The target is a response regulator from Aquimarina, possibly a single domain of the full protein. The site on it combines lysine-rich helical surfaces with neighbouring strands and loops.

Target sequence: MKGIIKCILLINEDRSHNFLNQYRLLKYCELGNIQKVASGVEALEYLKKVKQNPTLKPDLILLNTHMPSMNGVEFLTKFTALDIKIIRNIKIIMLADSKNKNESKKTLQHRHVIDVIQKPLTPDKVDDLFRKHFFIELGG

Starting antibody Fv: VH: QVQLKESGPGLVAPSQSLSITCTVSGFSLTDYILNWIRQPPGKGLEWLGMIEDERNIAYNSALKSRLSITKDNSKSQVFLKMNSLQTDDTARYYCARDTEPGGRKFNFAYWGQGTLVTVSA VL: DIQMTQTTSSLSASLGDRVTISCRASHDVRFLANWYQQKPDGTLKLLIYYSDIKQSGVPSRFSGSGSGTDYSLTISNLEQEDVATYFCQQNDRAPWTFGGGTKLEIK

Here is the predicted structure of the unmutated complex.
Amino acid sequence: MKGIIKCILLINEDRSHNFLNQYRLLKYCELGNIQKVASGVEALEYLKKVKQNPTLKPDLILLNTHMPSMNGVEFLTKFTALDIKIIRNIKIIMLADSKNKNESKKTLQHRHVIDVIQKPLTPDKVDDLFRKHFFIELGG
Amino acid sequence: QVQLKESGPGLVAPSQSLSITCTVSGFSLTDYILNWIRQPPGKGLEWLGMIEDERNIAYNSALKSRLSITKDNSKSQVFLKMNSLQTDDTARYYCARDTEPGGRKFNFAYWGQGTLVTVSA
Amino acid sequence: DIQMTQTTSSLSASLGDRVTISCRASHDVRFLANWYQQKPDGTLKLLIYYSDIKQSGVPSRFSGSGSGTDYSLTISNLEQEDVATYFCQQNDRAPWTFGGGTKLEIK
Repeated sequence: MKGIIKCILLINEDRSHNFLNQYRLLKYCELGNIQKVASGVEALEYLKKVKQNPTLKPDLILLNTHMPSMNGVEFLTKFTALDIKIIRNIKIIMLADSKNKNESKKTLQHRHVIDVIQKPLTPDKVDDLFRKHFFIELGG
Repeated sequence: QVQLKESGPGLVAPSQSLSITCTVSGFSLTDYILNWIRQPPGKGLEWLGMIEDERNIAYNSALKSRLSITKDNSKSQVFLKMNSLQTDDTARYYCARDTEPGGRKFNFAYWGQGTLVTVSA
Repeated sequence: DIQMTQTTSSLSASLGDRVTISCRASHDVRFLANWYQQKPDGTLKLLIYYSDIKQSGVPSRFSGSGSGTDYSLTISNLEQEDVATYFCQQNDRAPWTFGGGTKLEIK
């Protein structure tokens, strides 16, 4: 049986790119529940609502490493400061522009970051991340 | 202190089933992925599968039809069952944990001592 | 499946020597390669992850390097306690595959 994610939160300050791979993400998300926000600040505000409404809790957050108003590192710092009951078990995948392996290794050491994927997030890369991290097609 | 300990039957006849228990302490089993890895004598290590929760269980496809992994969070135990044993299933069986809570990084930082299972007529 | 190959199955060296153990992946695994030490009693310990990051508590004489398909573990200033079998592992693509191991002995 394929693994099913209940909610994906997309954080991308360039709204046109939020659609780029949403169709492929729908394949892996139960009830098509993909939530989109335009900034790290909006994402933090979204996450604070999870306490009152658990159905909003994302299983997976996708964000760009470089975002104009709040970069990915700054987001991770503020995310970690949120109430553990909100963020427990949330997985984060960072989308990077750079091939800088040292930056990727440092980012991967963050507790909630499970991968750093080089942009663009192509359909094949979407399939690979779900195969690797959510065990789709491994028989789970 | 993080600890993992495997307990198993030692000797099993071919065609029968293997059951191994991994008992953990020093961490909450609900927060971590537990992995099963085996090593045939004189050979390398083979990843068998993992469990996070009832919705997130994965098996090595080569062995999937014979494997079942379950857990009991209240007892801090993870269970491996393997059916239809053959002599080449003789191995030391390990449970292992990632470095971080909720980790899907598969950097196996914590291991049990392993338990030897011999499949012999 | 990604195959990890350690062509040297056994290695003998003297106390104080510097040795390097090699591992090759059948496919590019970026930098997602780890090294494990297995003592003669079967106990396993993570030494290196993400190709070159030392796990907490691992002696400074252990170091890792590599990217893409070629990875290595270096042990400087060999000590008697380093008698063990060393395995590489990739964690870029499931199933997580291991090398065949390199047994290190002190002569």

Binder residues are marked HC (heavy chain) or LC (light chain), and unmarked residues belong to the target. Numbering is sequential along each chain. Each variant is compared with its parent, the best design up to that point. All structures and outcomes described here are computed predictions rather than experimental measurements.

## Variant 1: HC T30E, N56I and R104G

HC Thr30 and HC Asn56 make no stable contact, while HC Arg104 lies against Lys91, Ile114 and His133 and hydrogen-bonds to the last. The variant ranks higher and becomes the parent. HC Ile56 packs against Phe134 and Phe135, HC Arg55 gains a salt bridge to Asp59, and HC Glu30 stays free. Covering the aromatic patch and removing a positive charge beside Lys91 may both contribute.

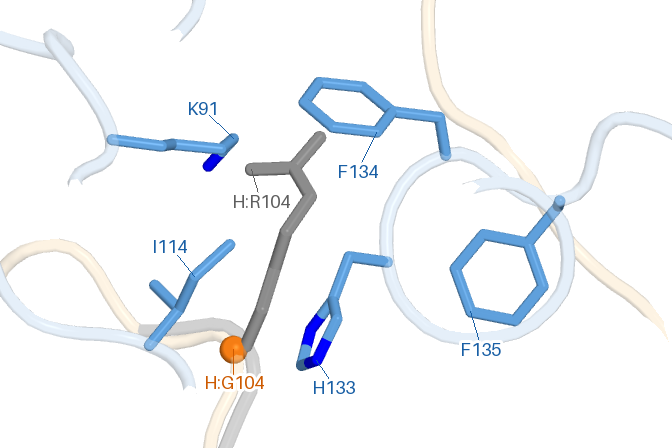
HC R104G near Lys91, Ile114 and His133, with the old side chain gray, the new one orange and target residues blue. Only one of the repeated predictions is pictured each time, with dashes for its possible hydrogen bonds; a bond that most other predictions lack is treated as absent in the text.

## Variant 2: HC G103L and G104P

Both CDR-H3 glycines graze Ile114, and HC Gly104 also brushes His133. This pair ranks lower. Although HC Leu103 reaches Asn89, Lys91, His112 and Ile114, the light chain loses polar links to Lys105 and Asp128. The loop may need the backbone freedom of glycine.

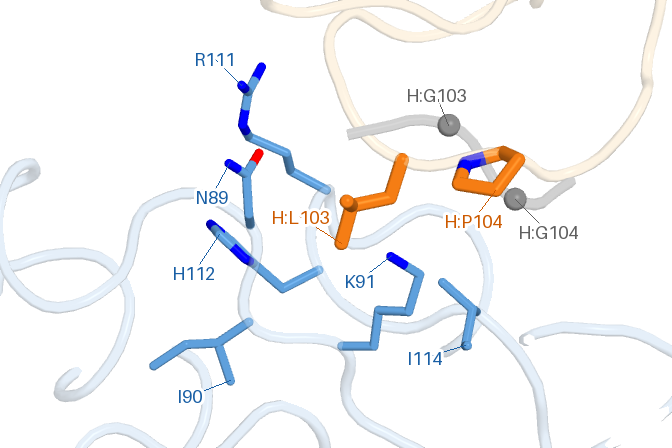
HC G103L and G104P beside Asn89, Lys91, His112 and Ile114.

## Variant 3: HC P101K and LC Y50L

HC Pro101 rests on Arg111, and LC Tyr50 lies against Lys105 and Leu108, its backbone hydrogen-bonded to the former. The result is superior by the score, and both mutations are kept. LC Leu50 preserves the packing with less bulk. The backbones of HC Gly102 and HC Gly103 now bond to Gln109 and Leu108, while HC Lys105 gives up its bonds to the target backbone. The benefit may lie in this resettling of CDR-H3.

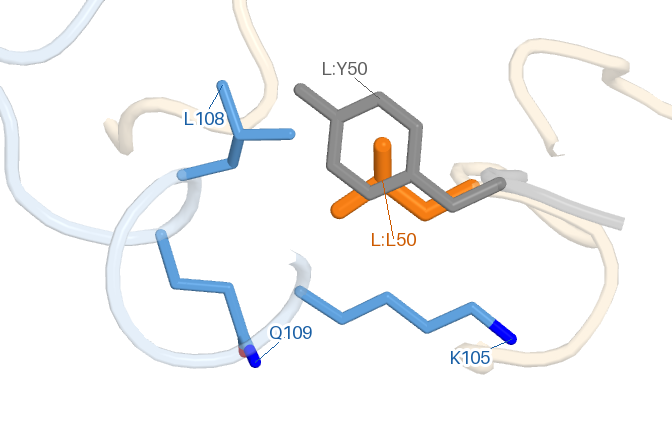
LC Y50L with Lys105, Leu108 and Gln109.

## Variant 4: HC E54L and LC S51Y

HC Glu54 has no lasting partner, whereas LC Ser51 hydrogen-bonds to Lys105. The design ranks far worse. HC Leu54 remains unengaged, LC Tyr51 trades the hydrogen bond for packing against Lys101 and Lys105, and the new CDR-H3 backbone bonds disappear. A large ring may fit poorly so near the helix.

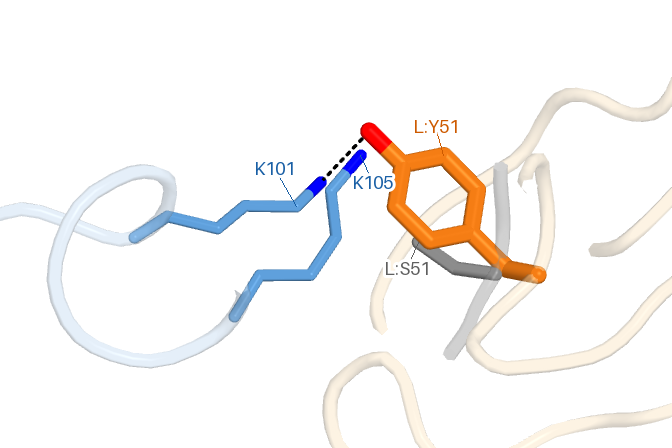
LC S51Y next to Lys101 and Lys105.

## Variant 5: LC L50Y, D92N and A94Q

LC Leu50 contacts Lys105 and Leu108, LC Asp92 forms a salt bridge with Lys132, and LC Ala94 skims Phe135. Together the mutations rank much lower. LC Tyr50 retains only Leu108, and neutral LC Asn92 scarcely meets Lys132. LC Gln94 adds contacts with Phe135 and the Arg131 backbone, but the lost charge pair plausibly outweighs them.

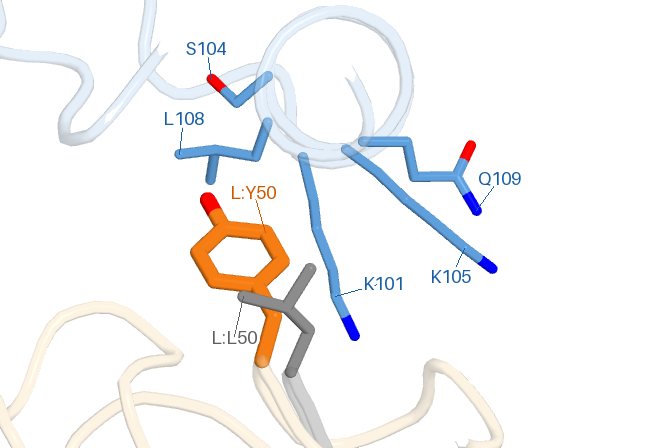
LC L50Y facing Lys105, Leu108 and their helical neighbours.

## Variant 6: HC G102P and LC W96Y

HC Gly102 shares a backbone hydrogen bond with Gln109, and LC Trp96 leans on Phe135. The variant ranks better and is carried forward. HC Pro102 nestles among Asn89, Ile90, Lys91, Arg111 and His112, and HC Glu100 gains a salt bridge to Arg111. LC Tyr96 only grazes Lys132 and Phe135. Either the repositioned loop or the smaller aromatic ring could be responsible.

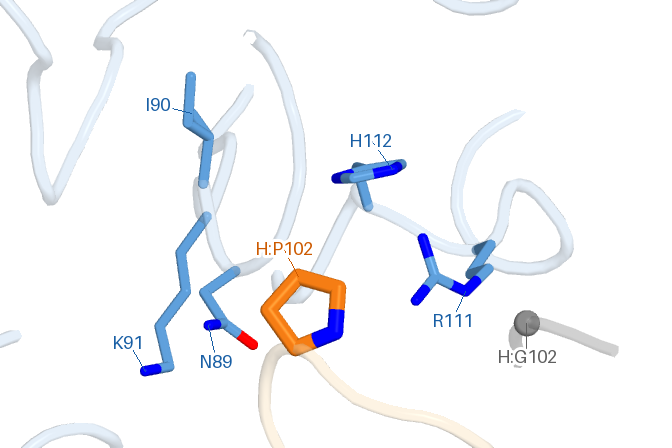
HC G102P among Asn89, Ile90, Lys91, Arg111 and His112, with the old binder overlaid on the new pose.

## Variant 7: LC L50R and A94G

LC Leu50 now sits against Lys105, and LC Ala94 lightly touches Phe135. By the score, this variant is inferior. LC Arg50 packs against Leu108 and bonds to its backbone, while LC Gly94 loses contact. A positive charge may be unwelcome beside this lysine-rich helix, or glycine may loosen CDR-L3.

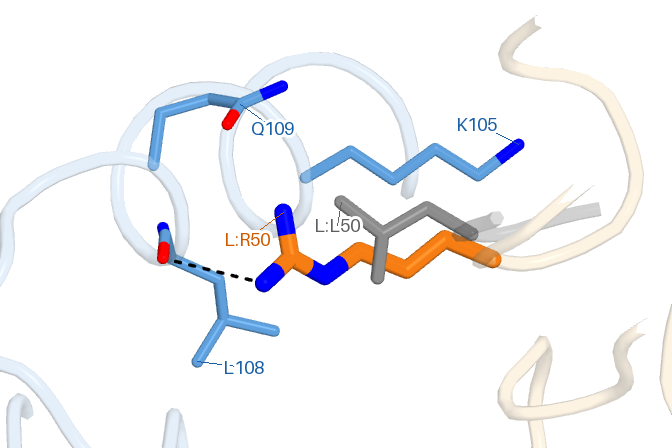
LC L50R alongside Lys105, Leu108 and Gln109.

## Variant 8: HC K105N, LC F31Q and LC Y96R

HC Lys105 again hydrogen-bonds to the backbone of Leu108, His110 and Val113. LC Phe31 covers Lys101, Ser104, Lys105 and Leu108, and LC Tyr96 brushes Lys132 and Phe135. The combination ranks far lower. HC Asn105 and LC Arg96 hold no stable contact, and LC Gln31 keeps only Lys105. Asparagine is probably too short to reach the carbonyls that lysine serves, though the other mutations may share the blame.

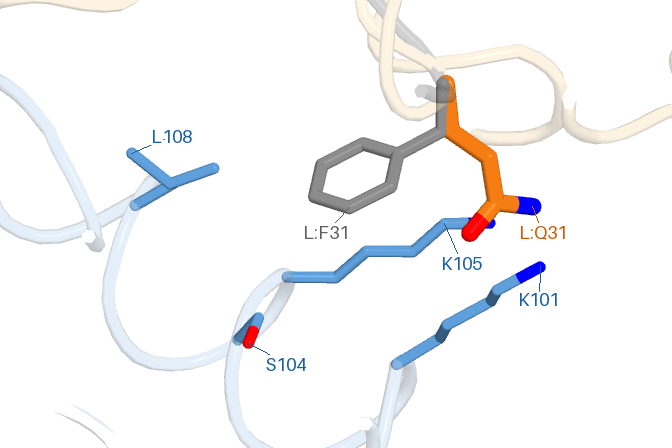
LC F31Q against Lys101, Ser104, Lys105 and Leu108.

## Variant 9: HC I56L and LC F31I

HC Ile56 touches Phe135, and LC Phe31 spans the helix from Lys101 to Leu108. The ranking is essentially unchanged, so the parent stays. HC Leu56 meets Phe134 and Phe135, while LC Ile31 contacts only Lys105. Both positions seem to tolerate another hydrophobic residue, unless a gain masks a loss.

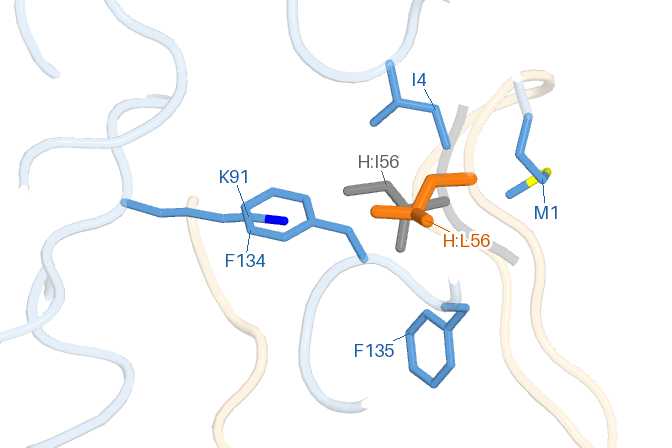
HC I56L near Ile4, Phe134 and Phe135.

## Variant 10: HC E52P and A58T

In CDR-H2, HC Glu52 pairs with Lys91 and HC Ala58 abuts Phe135. Replacing them gives a design that ranks worse. HC Pro52 packs against Phe135 but cannot form the salt bridge, HC Thr58 hardly touches that ring, and HC Arg55 loses its bond to the Ile4 backbone. Lost charge pairing and an altered loop shape are both plausible causes.

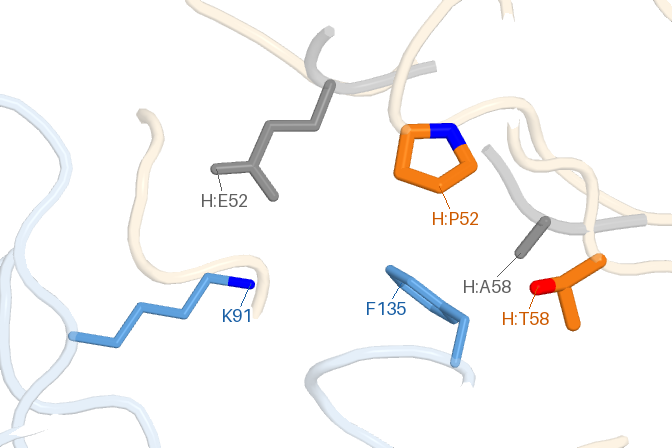
HC E52P and A58T with Lys91 and Phe135.

## Variant 11: HC K101P and LC R30E

The backbone of HC Lys101 bonds to Arg111. LC Arg30 pairs with Asp115 and bonds to the Val116 backbone, but lies near the like-charged Lys132. The variant ranks level with the parent and is not kept. HC Pro101 retains the backbone bond and adds packing with Arg88, while LC Glu30 pairs with Lys99. This new salt bridge may make up for the old one.

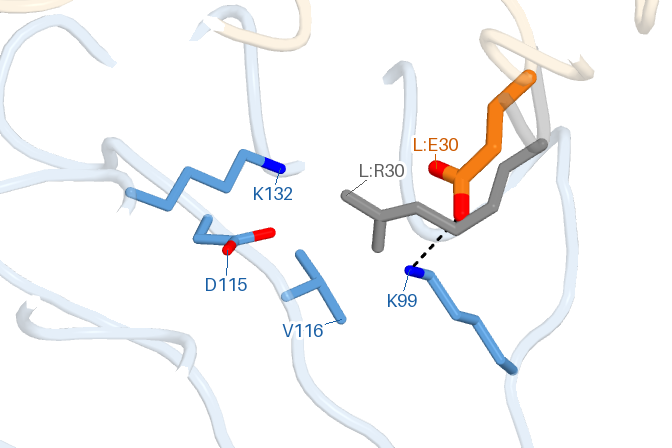
LC R30E amid Lys99, Asp115, Val116 and Lys132.

## Variant 12: HC K105I and LC D92W

HC Lys105 engages the backbone of Leu108, His110 and Val113, and LC Asp92 pairs with Lys132. The outcome is markedly inferior by the score. HC Ile105 merely brushes His133, and LC Trp92 lies against Lys132 without balancing its charge. Hydrophobic bulk appears to be a poor substitute for at least one of these polar interactions.

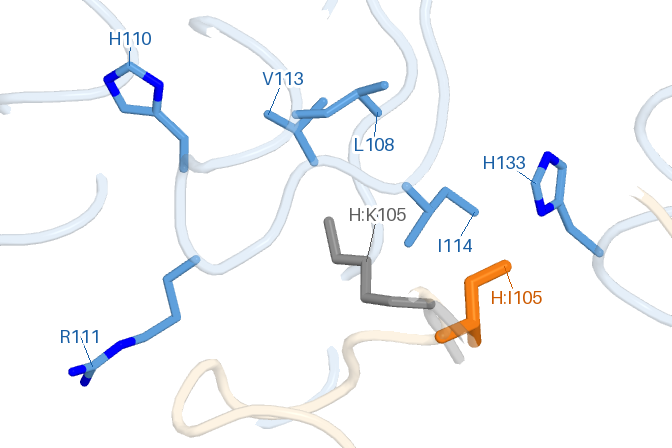
HC K105I near Leu108, His110, Val113 and His133.

## Variant 13: HC I56L and P102G

HC Ile56 contacts Phe135, and HC Pro102 sits between the segments around Ile90 and Arg111. The rank is about the same, and the parent is retained. HC Leu56 again adds Phe134, HC Gly102 only skims Leu108 to Arg111, and HC Glu30 gains a salt bridge to Arg88. The proline's packing thus seems dispensable, perhaps because other contacts compensate.

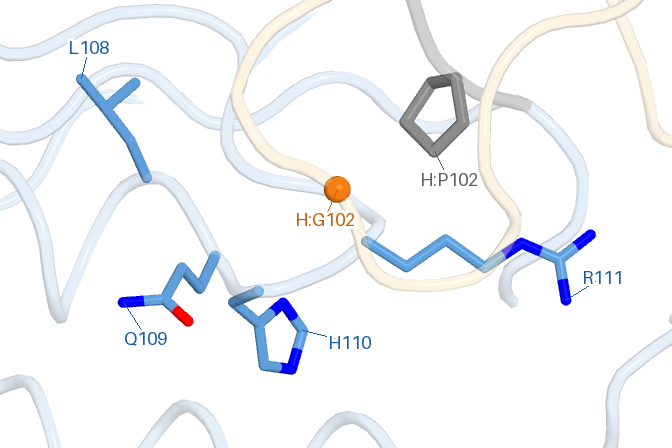
HC P102G beside Leu108, Gln109, His110 and Arg111, with the old binder overlaid on the new pose.

## Variant 14: HC R55Q, LC R30P and LC F31R

HC Arg55 links to Asp59 and the Ile4 backbone, LC Arg30 links to Asp115 and Val116, and LC Phe31 covers the helix around Lys105. This set ranks lower. HC Gln55 and LC Pro30 disengage, and LC Arg31 makes only glancing contact with Leu108, Asp115 and Val116. The decline probably reflects some mix of lost salt bridges and lost packing.

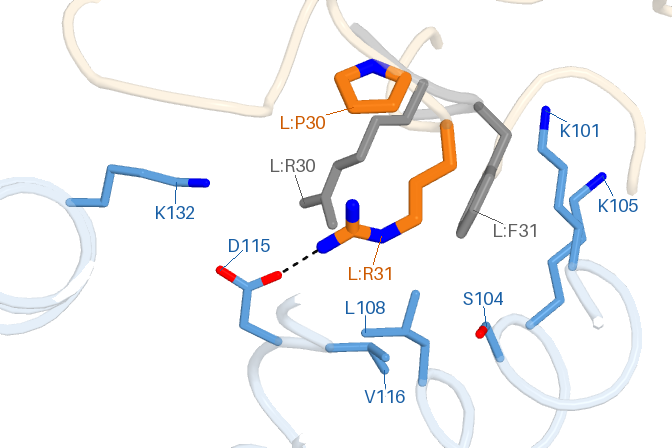
LC F31R and R30P near Lys105, Leu108, Asp115 and Val116.

## Variant 15: LC R30F, R93V and Y96A

LC Arg30 engages Asp115 and Val116, LC Arg93 pairs with Asp128 while lying against Lys132, and LC Tyr96 grazes Lys132 and Phe135. The variant ranks much worse. LC Phe30 shifts to Lys99, LC Val93 scarcely reaches Lys132, and LC Ala96 loses contact. Both target aspartates lose these partners, and removing the tyrosine ring may also deprive neighbouring loops of support.

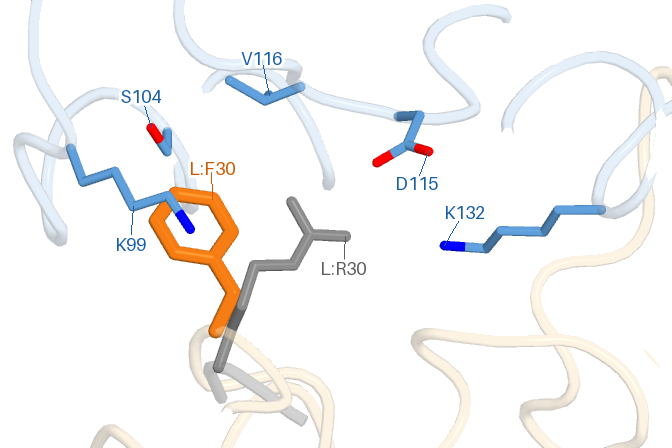
LC R30F with Lys99, Asp115, Val116 and Lys132.

## The resulting design

Variant 6 is the best overall and ranks far higher than the start, with a confidently predicted interface. It carries HC T30E, N56I, P101K, G102P and R104G, together with LC Y50L and W96Y.

Final sequence: VH: QVQLKESGPGLVAPSQSLSITCTVSGFSLEDYILNWIRQPPGKGLEWLGMIEDERIIAYNSALKSRLSITKDNSKSQVFLKMNSLQTDDTARYYCARDTEKPGGKFNFAYWGQGTLVTVSA VL: DIQMTQTTSSLSASLGDRVTISCRASHDVRFLANWYQQKPDGTLKLLIYLSDIKQSGVPSRFSGSGSGTDYSLTISNLEQEDVATYFCQQNDRAPYTFGGGTKLEIK

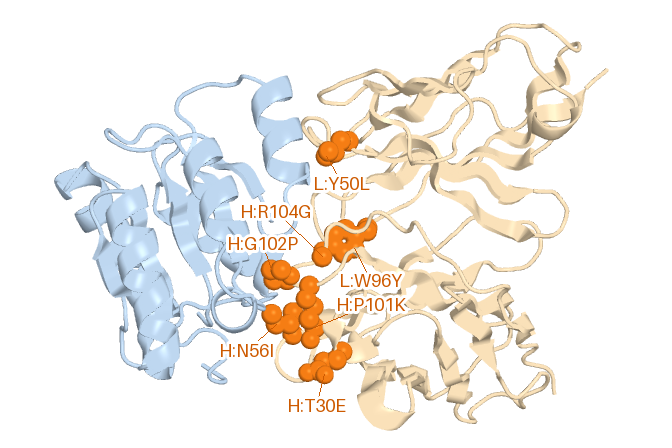
The final complex, with the target pale blue, the binder pale orange and side chains that differ from the start as orange spheres.

Because every variant combines mutations, the role of each position remains an inference. The predictions favour a long hydrogen-bond donor, HC Lys105, facing the backbone of Leu108, His110 and Val113, and an acid, LC Asp92, facing Lys132. Every variant that replaces either ranks far lower. They also favour keeping the charge pairs of HC Glu52 with Lys91, HC Arg55 with Asp59, and LC Arg93 with Asp128.

For packing, the predictions favour isoleucine or leucine at HC 56 against Phe135, and hydrophobic residues at LC 31 and LC 50 along the Lys105 helix, beside a small polar LC Ser51. The best design also has glycines at HC 103 and HC 104 and an aromatic residue at LC 96, whereas HC 101, HC 102 and LC 30 allow some variation. The changes to avoid, on this evidence, are arginine against the lysine-rich helix, bulk at LC 51, bulky or rigid replacements for those glycines, and neutral residues in place of the charged anchors, even where they add packing.